An isoleucine with a tyrosine beside it forms the hydrophobic centre of a site on the HTH-type transcriptional regulator CymR from Bacillota, a site otherwise lined largely with polar and charged residues. A helical minibinder of 66 residues was modified against this surface. All structures and binding effects described here were computed, not measured in a laboratory.

Target sequence: MRISAKGRYGLAAMIYLASGFEGQRFITVTSISEELDISKIYLEQVFSSFKKAGLVESAKGAGGGYRLLLPPDKVTVYDILSATEQTLFEKAKEFPGSRAKNIDRAIRETVVEAVDRAVADKLKSVTVYDLASAAEKYGTQDNIMFYI

Starting binder sequence: MSEEEREKFLKELEKRYYEYRKKSKDVDEMFERFKEFVRQSGLDPNELDDFLAPVLLKIEKEKAKQ

In silico complex, binder last:
Amino acid sequence: MRISAKGRYGLAAMIYLASGFEGQRFITVTSISEELDISKIYLEQVFSSFKKAGLVESAKGAGGGYRLLLPPDKVTVYDILSATEQTLFEKAKEFPGSRAKNIDRAIRETVVEAVDRAVADKLKSVTVYDLASAAEKYGTQDNIMFYI
Amino acid sequence: MSEEEREKFLKELEKRYYEYRKKSKDVDEMFERFKEFVRQSGLDPNELDDFLAPVLLKIEKEKAKQ
Repeated sequence: MRISAKGRYGLAAMIYLASGFEGQRFITVTSISEELDISKIYLEQVFSSFKKAGLVESAKGAGGGYRLLLPPDKVTVYDILSATEQTLFEKAKEFPGSRAKNIDRAIRETVVEAVDRAVADKLKSVTVYDLASAAEKYGTQDNIMFYI
Repeated sequence: MSEEEREKFLKELEKRYYEYRKKSKDVDEMFERFKEFVRQSGLDPNELDDFLAPVLLKIEKEKAKQ
């Protein structure tokens, strides 16, 4: 499985939104763009996908913004990548010139689809809360030298 | 892709941004136009974002200086 740039930017944006969830703040696209150094136009496409998937809501008015519809521990990486990727898993390519469709099916069903299920199960087990917690931990580790 | 070919492609994407934003009613339609262009060019649409995202950011930063 490959995660696209859209998927990576989507994950980053959702981690950032998680930081504002406790106050139930709407966070502007400009704020996200400046923090993450990602195009505002690109982020609008990402958030359009999230809105269609029911993961975020938007606010009207000057400085409009987005917030999570669900608590960060209820939004999974699987939910995010399913919203941003056209297809989450690529179809396995058949052997060139294969006459043995039963061999291709055996590989596909026994190996490829089983691996895809294991990956999907893992992605469903990781939440935005988990990612935000990991990001905070790594930020604290990077800053320990400066507080001593 | 050579560095010369890459620069040419990035300039083409910038040109198409201005064209597509005029033709498109929203960002979703604009990005569908970019995907179709990339598909017609023989490039992997999954790689489009690696080229397009920096181009859009550059355009936005240039506009912010005005």

In the starting model, binder Tyr17 (helix 1), Val27 (helix 2) and Leu56 (helix 3) surrounded target Ile41, while binder Phe31, Asp49 and Ala53 lay against target Tyr42. Acidic side chains of the binder supplied most of the polar contacts. Each mutant was built from, and compared with, the best design so far.

For binding to the target, Y17E/L56N was predicted to be severely detrimental. Both original side chains had rested on target Ile41, and the mutant had no reliable bound pose. Charged and polar replacements presumably made poor neighbours for isoleucine, although the blame could not be divided between them.

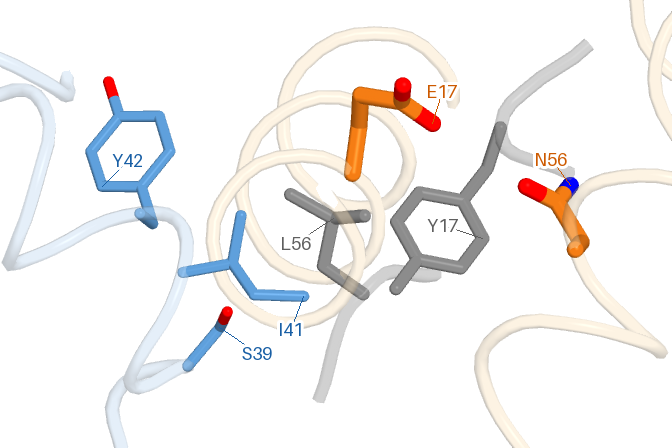
Y17E/L56N laid onto the earlier pose near target Ser39, Ile41 and Tyr42, with old side chains gray, new ones orange and target residues blue. Dashes in these pictures mark polar contacts in a single prediction; the discussion ignores those that don't recur across predictions.

Under F31A, the modelled interface became much weaker. Binder Phe31, on helix 2, had packed against target Tyr42 and Gln45. Without the ring the binder could not be placed with confidence, which suggested that a methyl group was too small to fill this space.

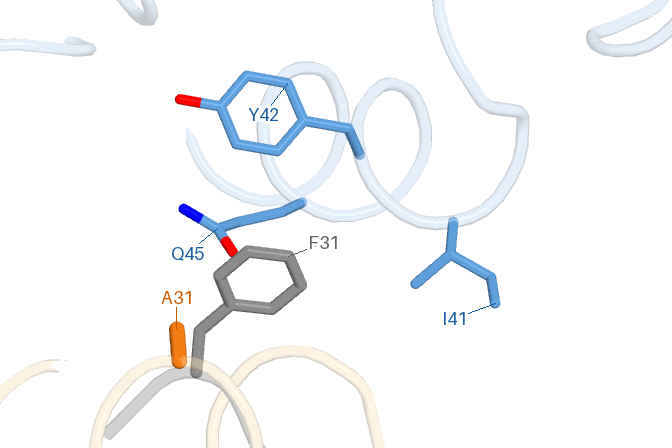
F31A beside target Ile41, Tyr42 and Gln45.

The computed verdict on D28E/E47K was a loss. On helix 2, binder Glu28 kept the salt bridge to target Lys52 but lacked the aspartate's hydrogen bond to target Ser48. On helix 3, the charge reversal at position 47 removed a salt bridge to target Arg2, which paired with binder Asp50 instead. Either mutation could have been responsible.

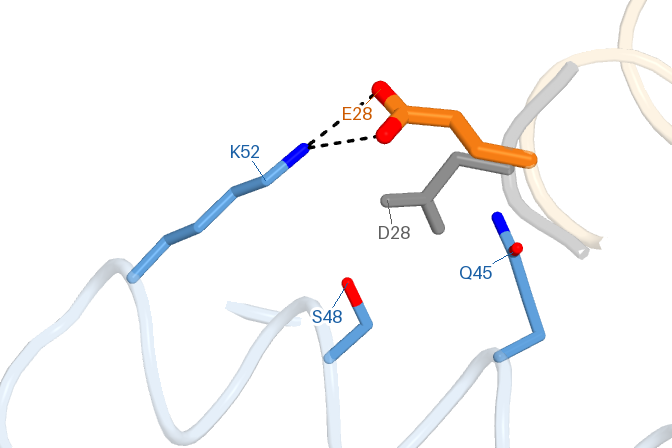
D28E with target Gln45, Ser48 and Lys52.

Binding was expected to suffer greatly from N46G/E60I, which gave no credible complex. Binder Asn46 had only grazed the target, but Glu60, also on helix 3, had hydrogen-bonded to target Ser39 and the backbone of target Lys40 and Ile41. Isoleucine cannot accept such bonds and was the likelier cause, though glycine may also have loosened the helix.

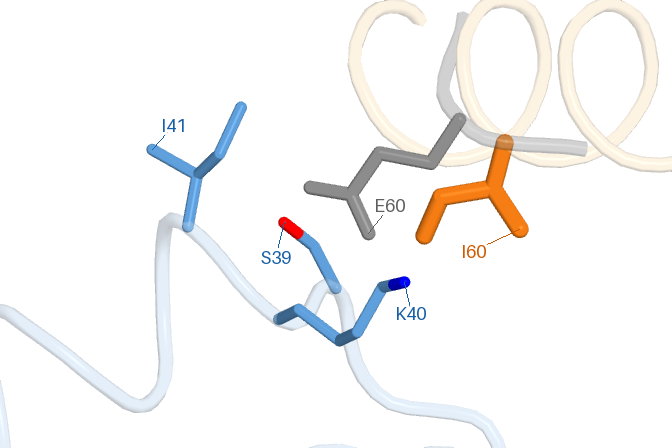
E60I superimposed on the earlier pose, with target Ser39, Lys40 and Ile41.

With Y17S, the predicted interface weakened. The short serine made no lasting contact where the tyrosine had covered target Ile41, and binder Glu60 also stopped packing on that residue. A large side chain here apparently helped to enclose the isoleucine.

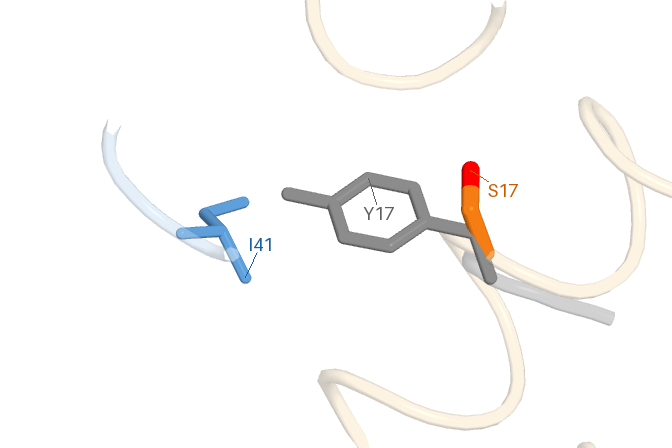
Y17S next to target Ile41.

D49E was likewise judged a loss in the model. On helix 3, the glutamate preserved the aspartate's hydrogen bond and packing with target Tyr42, and added a hydrogen bond to target Ser4 and contact with target Lys6. However, neighbouring binder Asp50 lost its salt bridge to target Arg8, a cost that may have outweighed the additions.

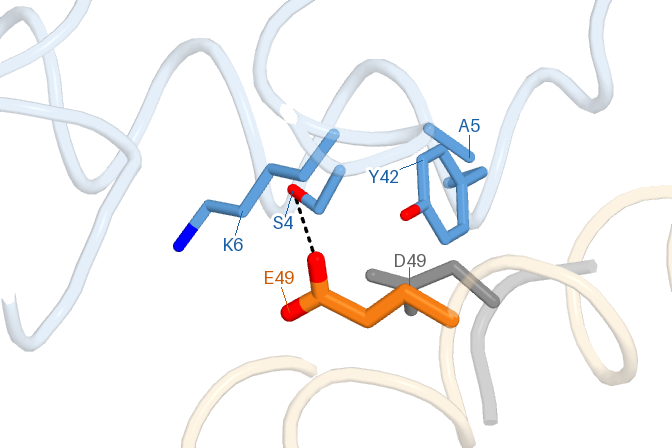
D49E among target Ser4, Ala5, Lys6 and Tyr42.

For predicted binding, V27N/D28P was highly detrimental, leaving the binder without a dependable pose. Binder Val27 had packed on target Ile41, Glu44 and Gln45, and Asp28 had engaged target Ser48 and Lys52. The mutant gave up a hydrophobic group and a negative charge together, so their effects could not be separated.

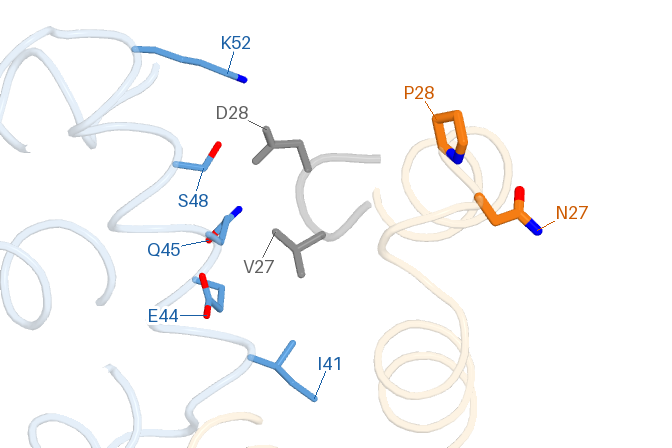
V27N/D28P overlaid on the earlier pose, with target Ile41, Glu44, Gln45, Ser48 and Lys52.

Under D28E alone, the computed interface became weaker. The glutamate merely brushed target Gln45 and bonded to neither target Ser48 nor Lys52. Both mutants carrying Glu28 had thus lost the serine hydrogen bond, suggesting that the length of aspartate mattered as well as its charge.

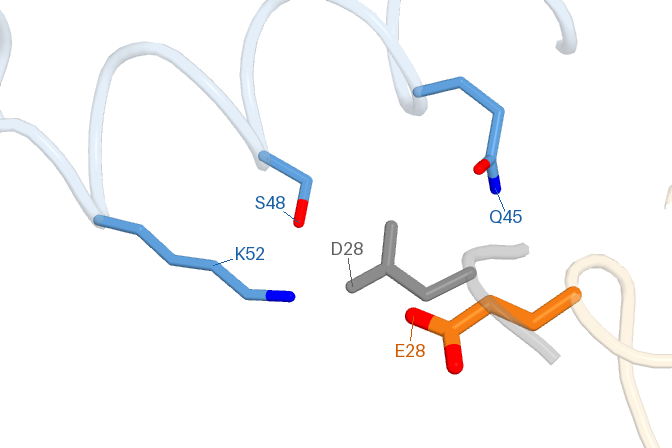
D28E near target Gln45, Ser48 and Lys52.

The prediction for K35R/D49I was a heavy loss, with no trustworthy binding mode. Binder Lys35, on helix 2, had made no steady contact, whereas Asp49 had hydrogen-bonded to target Tyr42. Removing that bond was the more obvious explanation, but the arginine was not tested separately.

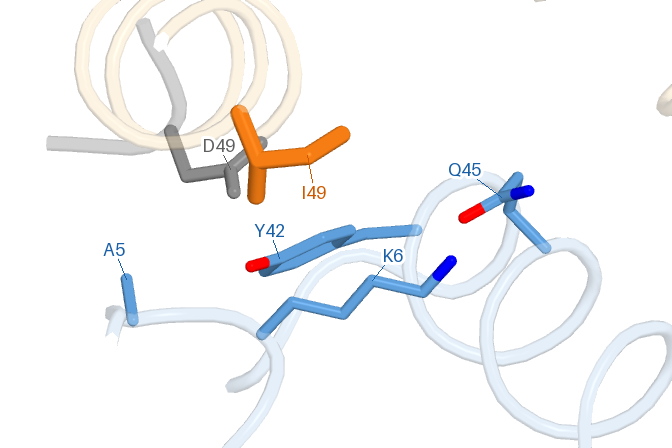
D49I with target Ala5, Lys6, Tyr42 and Gln45.

Y17I/F31V was predicted to be very harmful to binding. The binder's aromatic rings had covered target Ile41, Tyr42 and Gln45, and their replacement left its position uncertain. As both new side chains were hydrophobic, greasiness alone seemed insufficient; smaller, β-branched residues probably lacked the necessary reach.

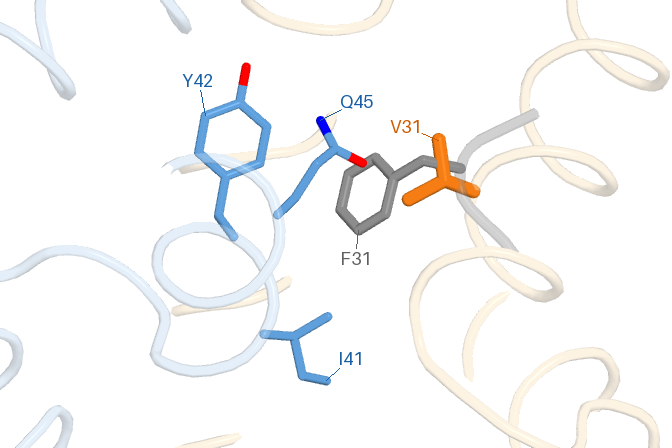
F31V facing target Ile41, Tyr42 and Gln45.

Under S24A/Q40K, the modelled interface became stronger, and this mutant became the best design so far. Neither binder position 24, in a loop, nor position 40, on helix 2, touched the target steadily before or after. Binder Phe31 did gain packing on target Ile41, perhaps through a small adjustment of the fold, but the contacts did not reveal which mutation helped or how.

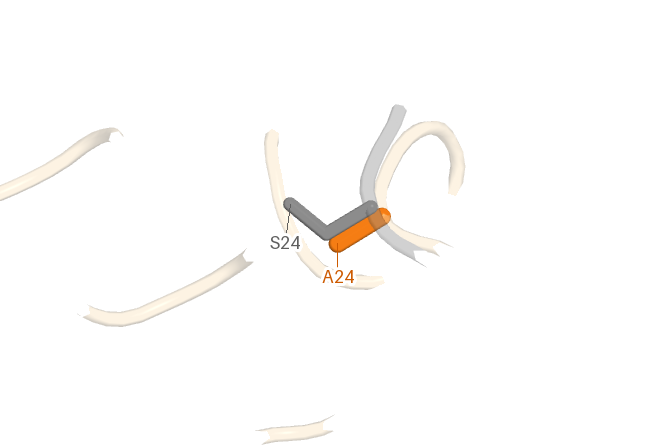
S24A, with no target residue close enough to be drawn.

The computed verdict on D50E was a loss. Aspartate and glutamate at this helix 3 position each formed a salt bridge to target Arg8, so the contacts did not explain the difference.

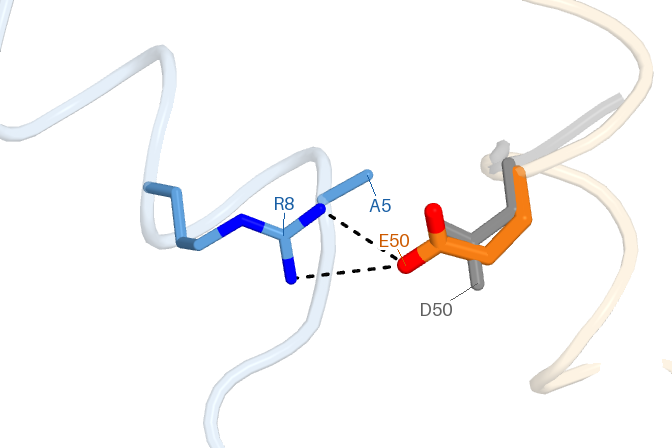
D50E beside target Ala5 and Arg8.

For binding, D50M was predicted to be strongly detrimental. The methionine lost the salt bridge to target Arg8 and found no stable contact of its own, although binder Asp49 gained packing on target Ala5. The larger penalty than with glutamate pointed to a need for negative charge here.

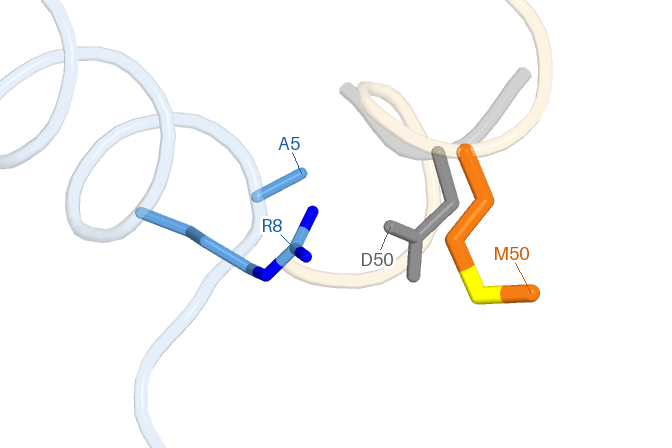
D50M near target Ala5 and Arg8.

With A53P, the predicted interface grew stronger, and the mutation was carried forward. Like the alanine, the proline on helix 3 packed against target Tyr9 and Tyr42. Binder Asp49 gained contact with target Lys6, while binder Leu57 lost contact with target Ile38. Proline often disturbs helices, but its ring can sit well against aromatic faces, which may have been the advantage here.

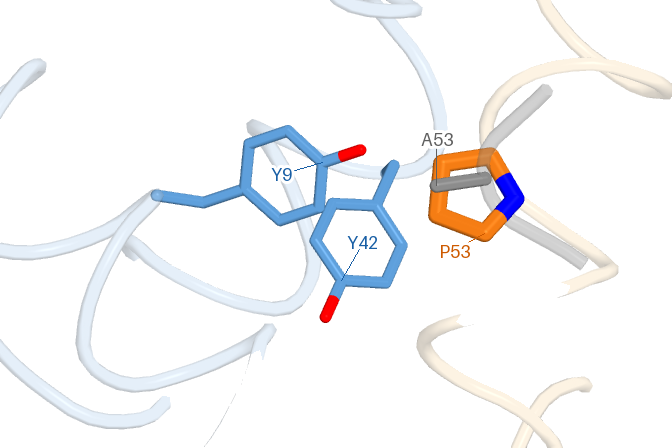
A53P against target Tyr9 and Tyr42.

D28S/E60D came out as a large predicted loss, and no convincing complex was obtained. Serine removed the binder's charge opposite target Lys52, while aspartate shortened the side chain that had reached target Ser39 and the backbone of target Lys40 and Ile41. Either change could have undone a polar anchor.

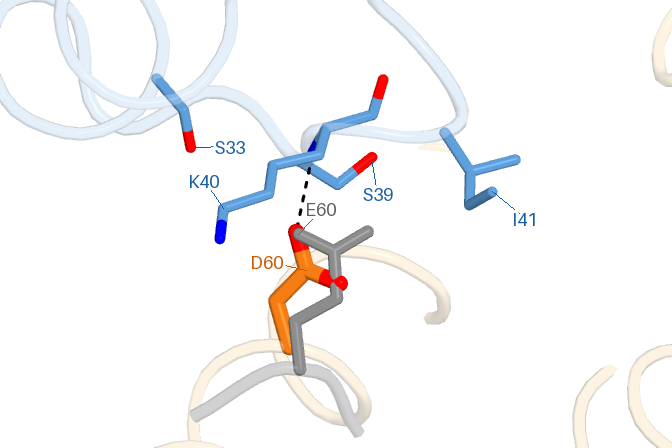
E60D placed on the earlier pose, with target Ser33, Ser39, Lys40 and Ile41.

For binding to the target, D50E/P54L was predicted to be beneficial, and both mutations were kept. In the Pro53 design, binder Asp50 had only skimmed target Ala5 and Arg8; Glu50 packed on the first and formed a salt bridge with the second. Leu54 lightly touched target Tyr9, where proline had made no steady contact. Binder Asn46 gained a hydrogen bond to the backbone of target Ala5, though binder Asp49 lost its packing on target Tyr42.

Since D50E alone had been unfavorable earlier, its value may have depended on its neighbours. Removing one of two consecutive prolines could also have eased helix 3, and neither mutation could be credited alone.

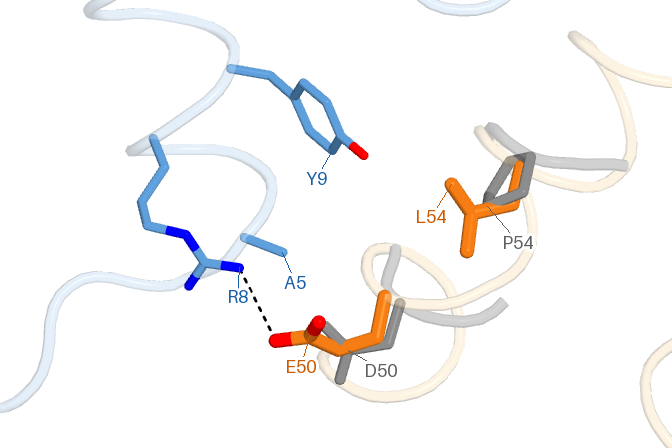
D50E/P54L with target Ala5, Arg8 and Tyr9.

Under R21K/S41A, the modelled interface became neither stronger nor weaker, and the mutations were not retained. These conservative changes on binder helices 1 and 2 involved no lasting target contact before or after, consistent with their lack of effect.

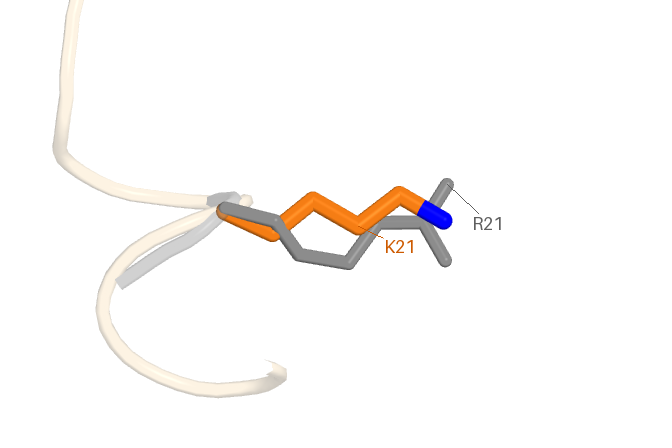
R21K, with no target residue near enough to be shown.

The computed verdict on P53V/L56S was a severe loss, with no well-defined pose. Binder Pro53 had lain against target Tyr9 and Tyr42, and Leu56 against target Ile41. A branched valine may have fitted poorly by the tyrosines, and serine offered little hydrophobic surface, but neither was examined alone.

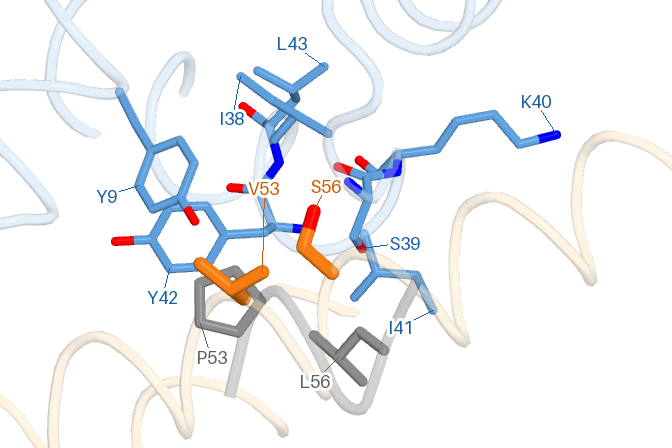
P53V/L56S laid onto the earlier pose, with target residues including Tyr9, Ile41 and Tyr42.

The best design overall carried S24A/Q40K/D50E/A53P/P54L. It was predicted to bind far better than the starting design, and its interface was modelled with confidence.

Final binder sequence: MSEEEREKFLKELEKRYYEYRKKAKDVDEMFERFKEFVRKSGLDPNELDEFLPLVLLKIEKEKAKQ

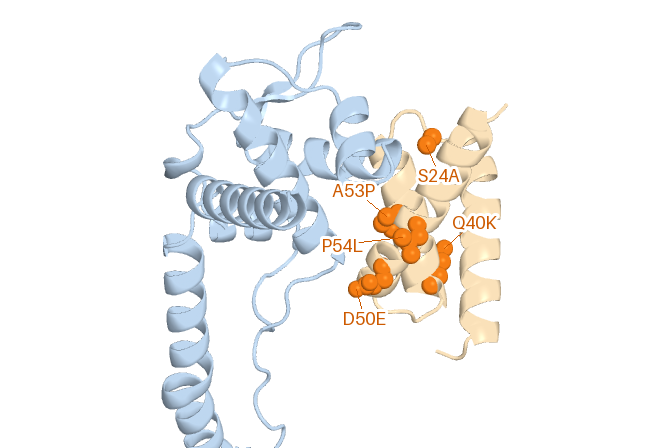
The final complex, with the target pale blue, the binder pale orange and side chains that differ from the start as orange spheres.

The predictions favored a binder that enclosed target Ile41 and Tyr42 with large, well-fitting side chains: aromatic Tyr17 and Phe31, supported by Leu56. A compact Pro53 suited the surface of target Tyr9 and Tyr42. Binder Val27 and Leu56 also seemed worth preserving, although they were changed only alongside other residues.

Around this centre, the models favored acidic side chains of particular lengths. These were binder Asp28 for target Ser48 and Lys52, Asp49 for target Tyr42, and Glu60 for target Ser39 and the adjoining backbone, the last supported only by double mutants. Target Arg8 called for an acid at binder position 50, with glutamate favored in the company of Pro53 and Leu54. The changes to avoid, by these predictions, were shrinking the aromatic residues, placing polar groups against target Ile41, replacing the acids with hydrophobic residues, and assuming that aspartate and glutamate were interchangeable.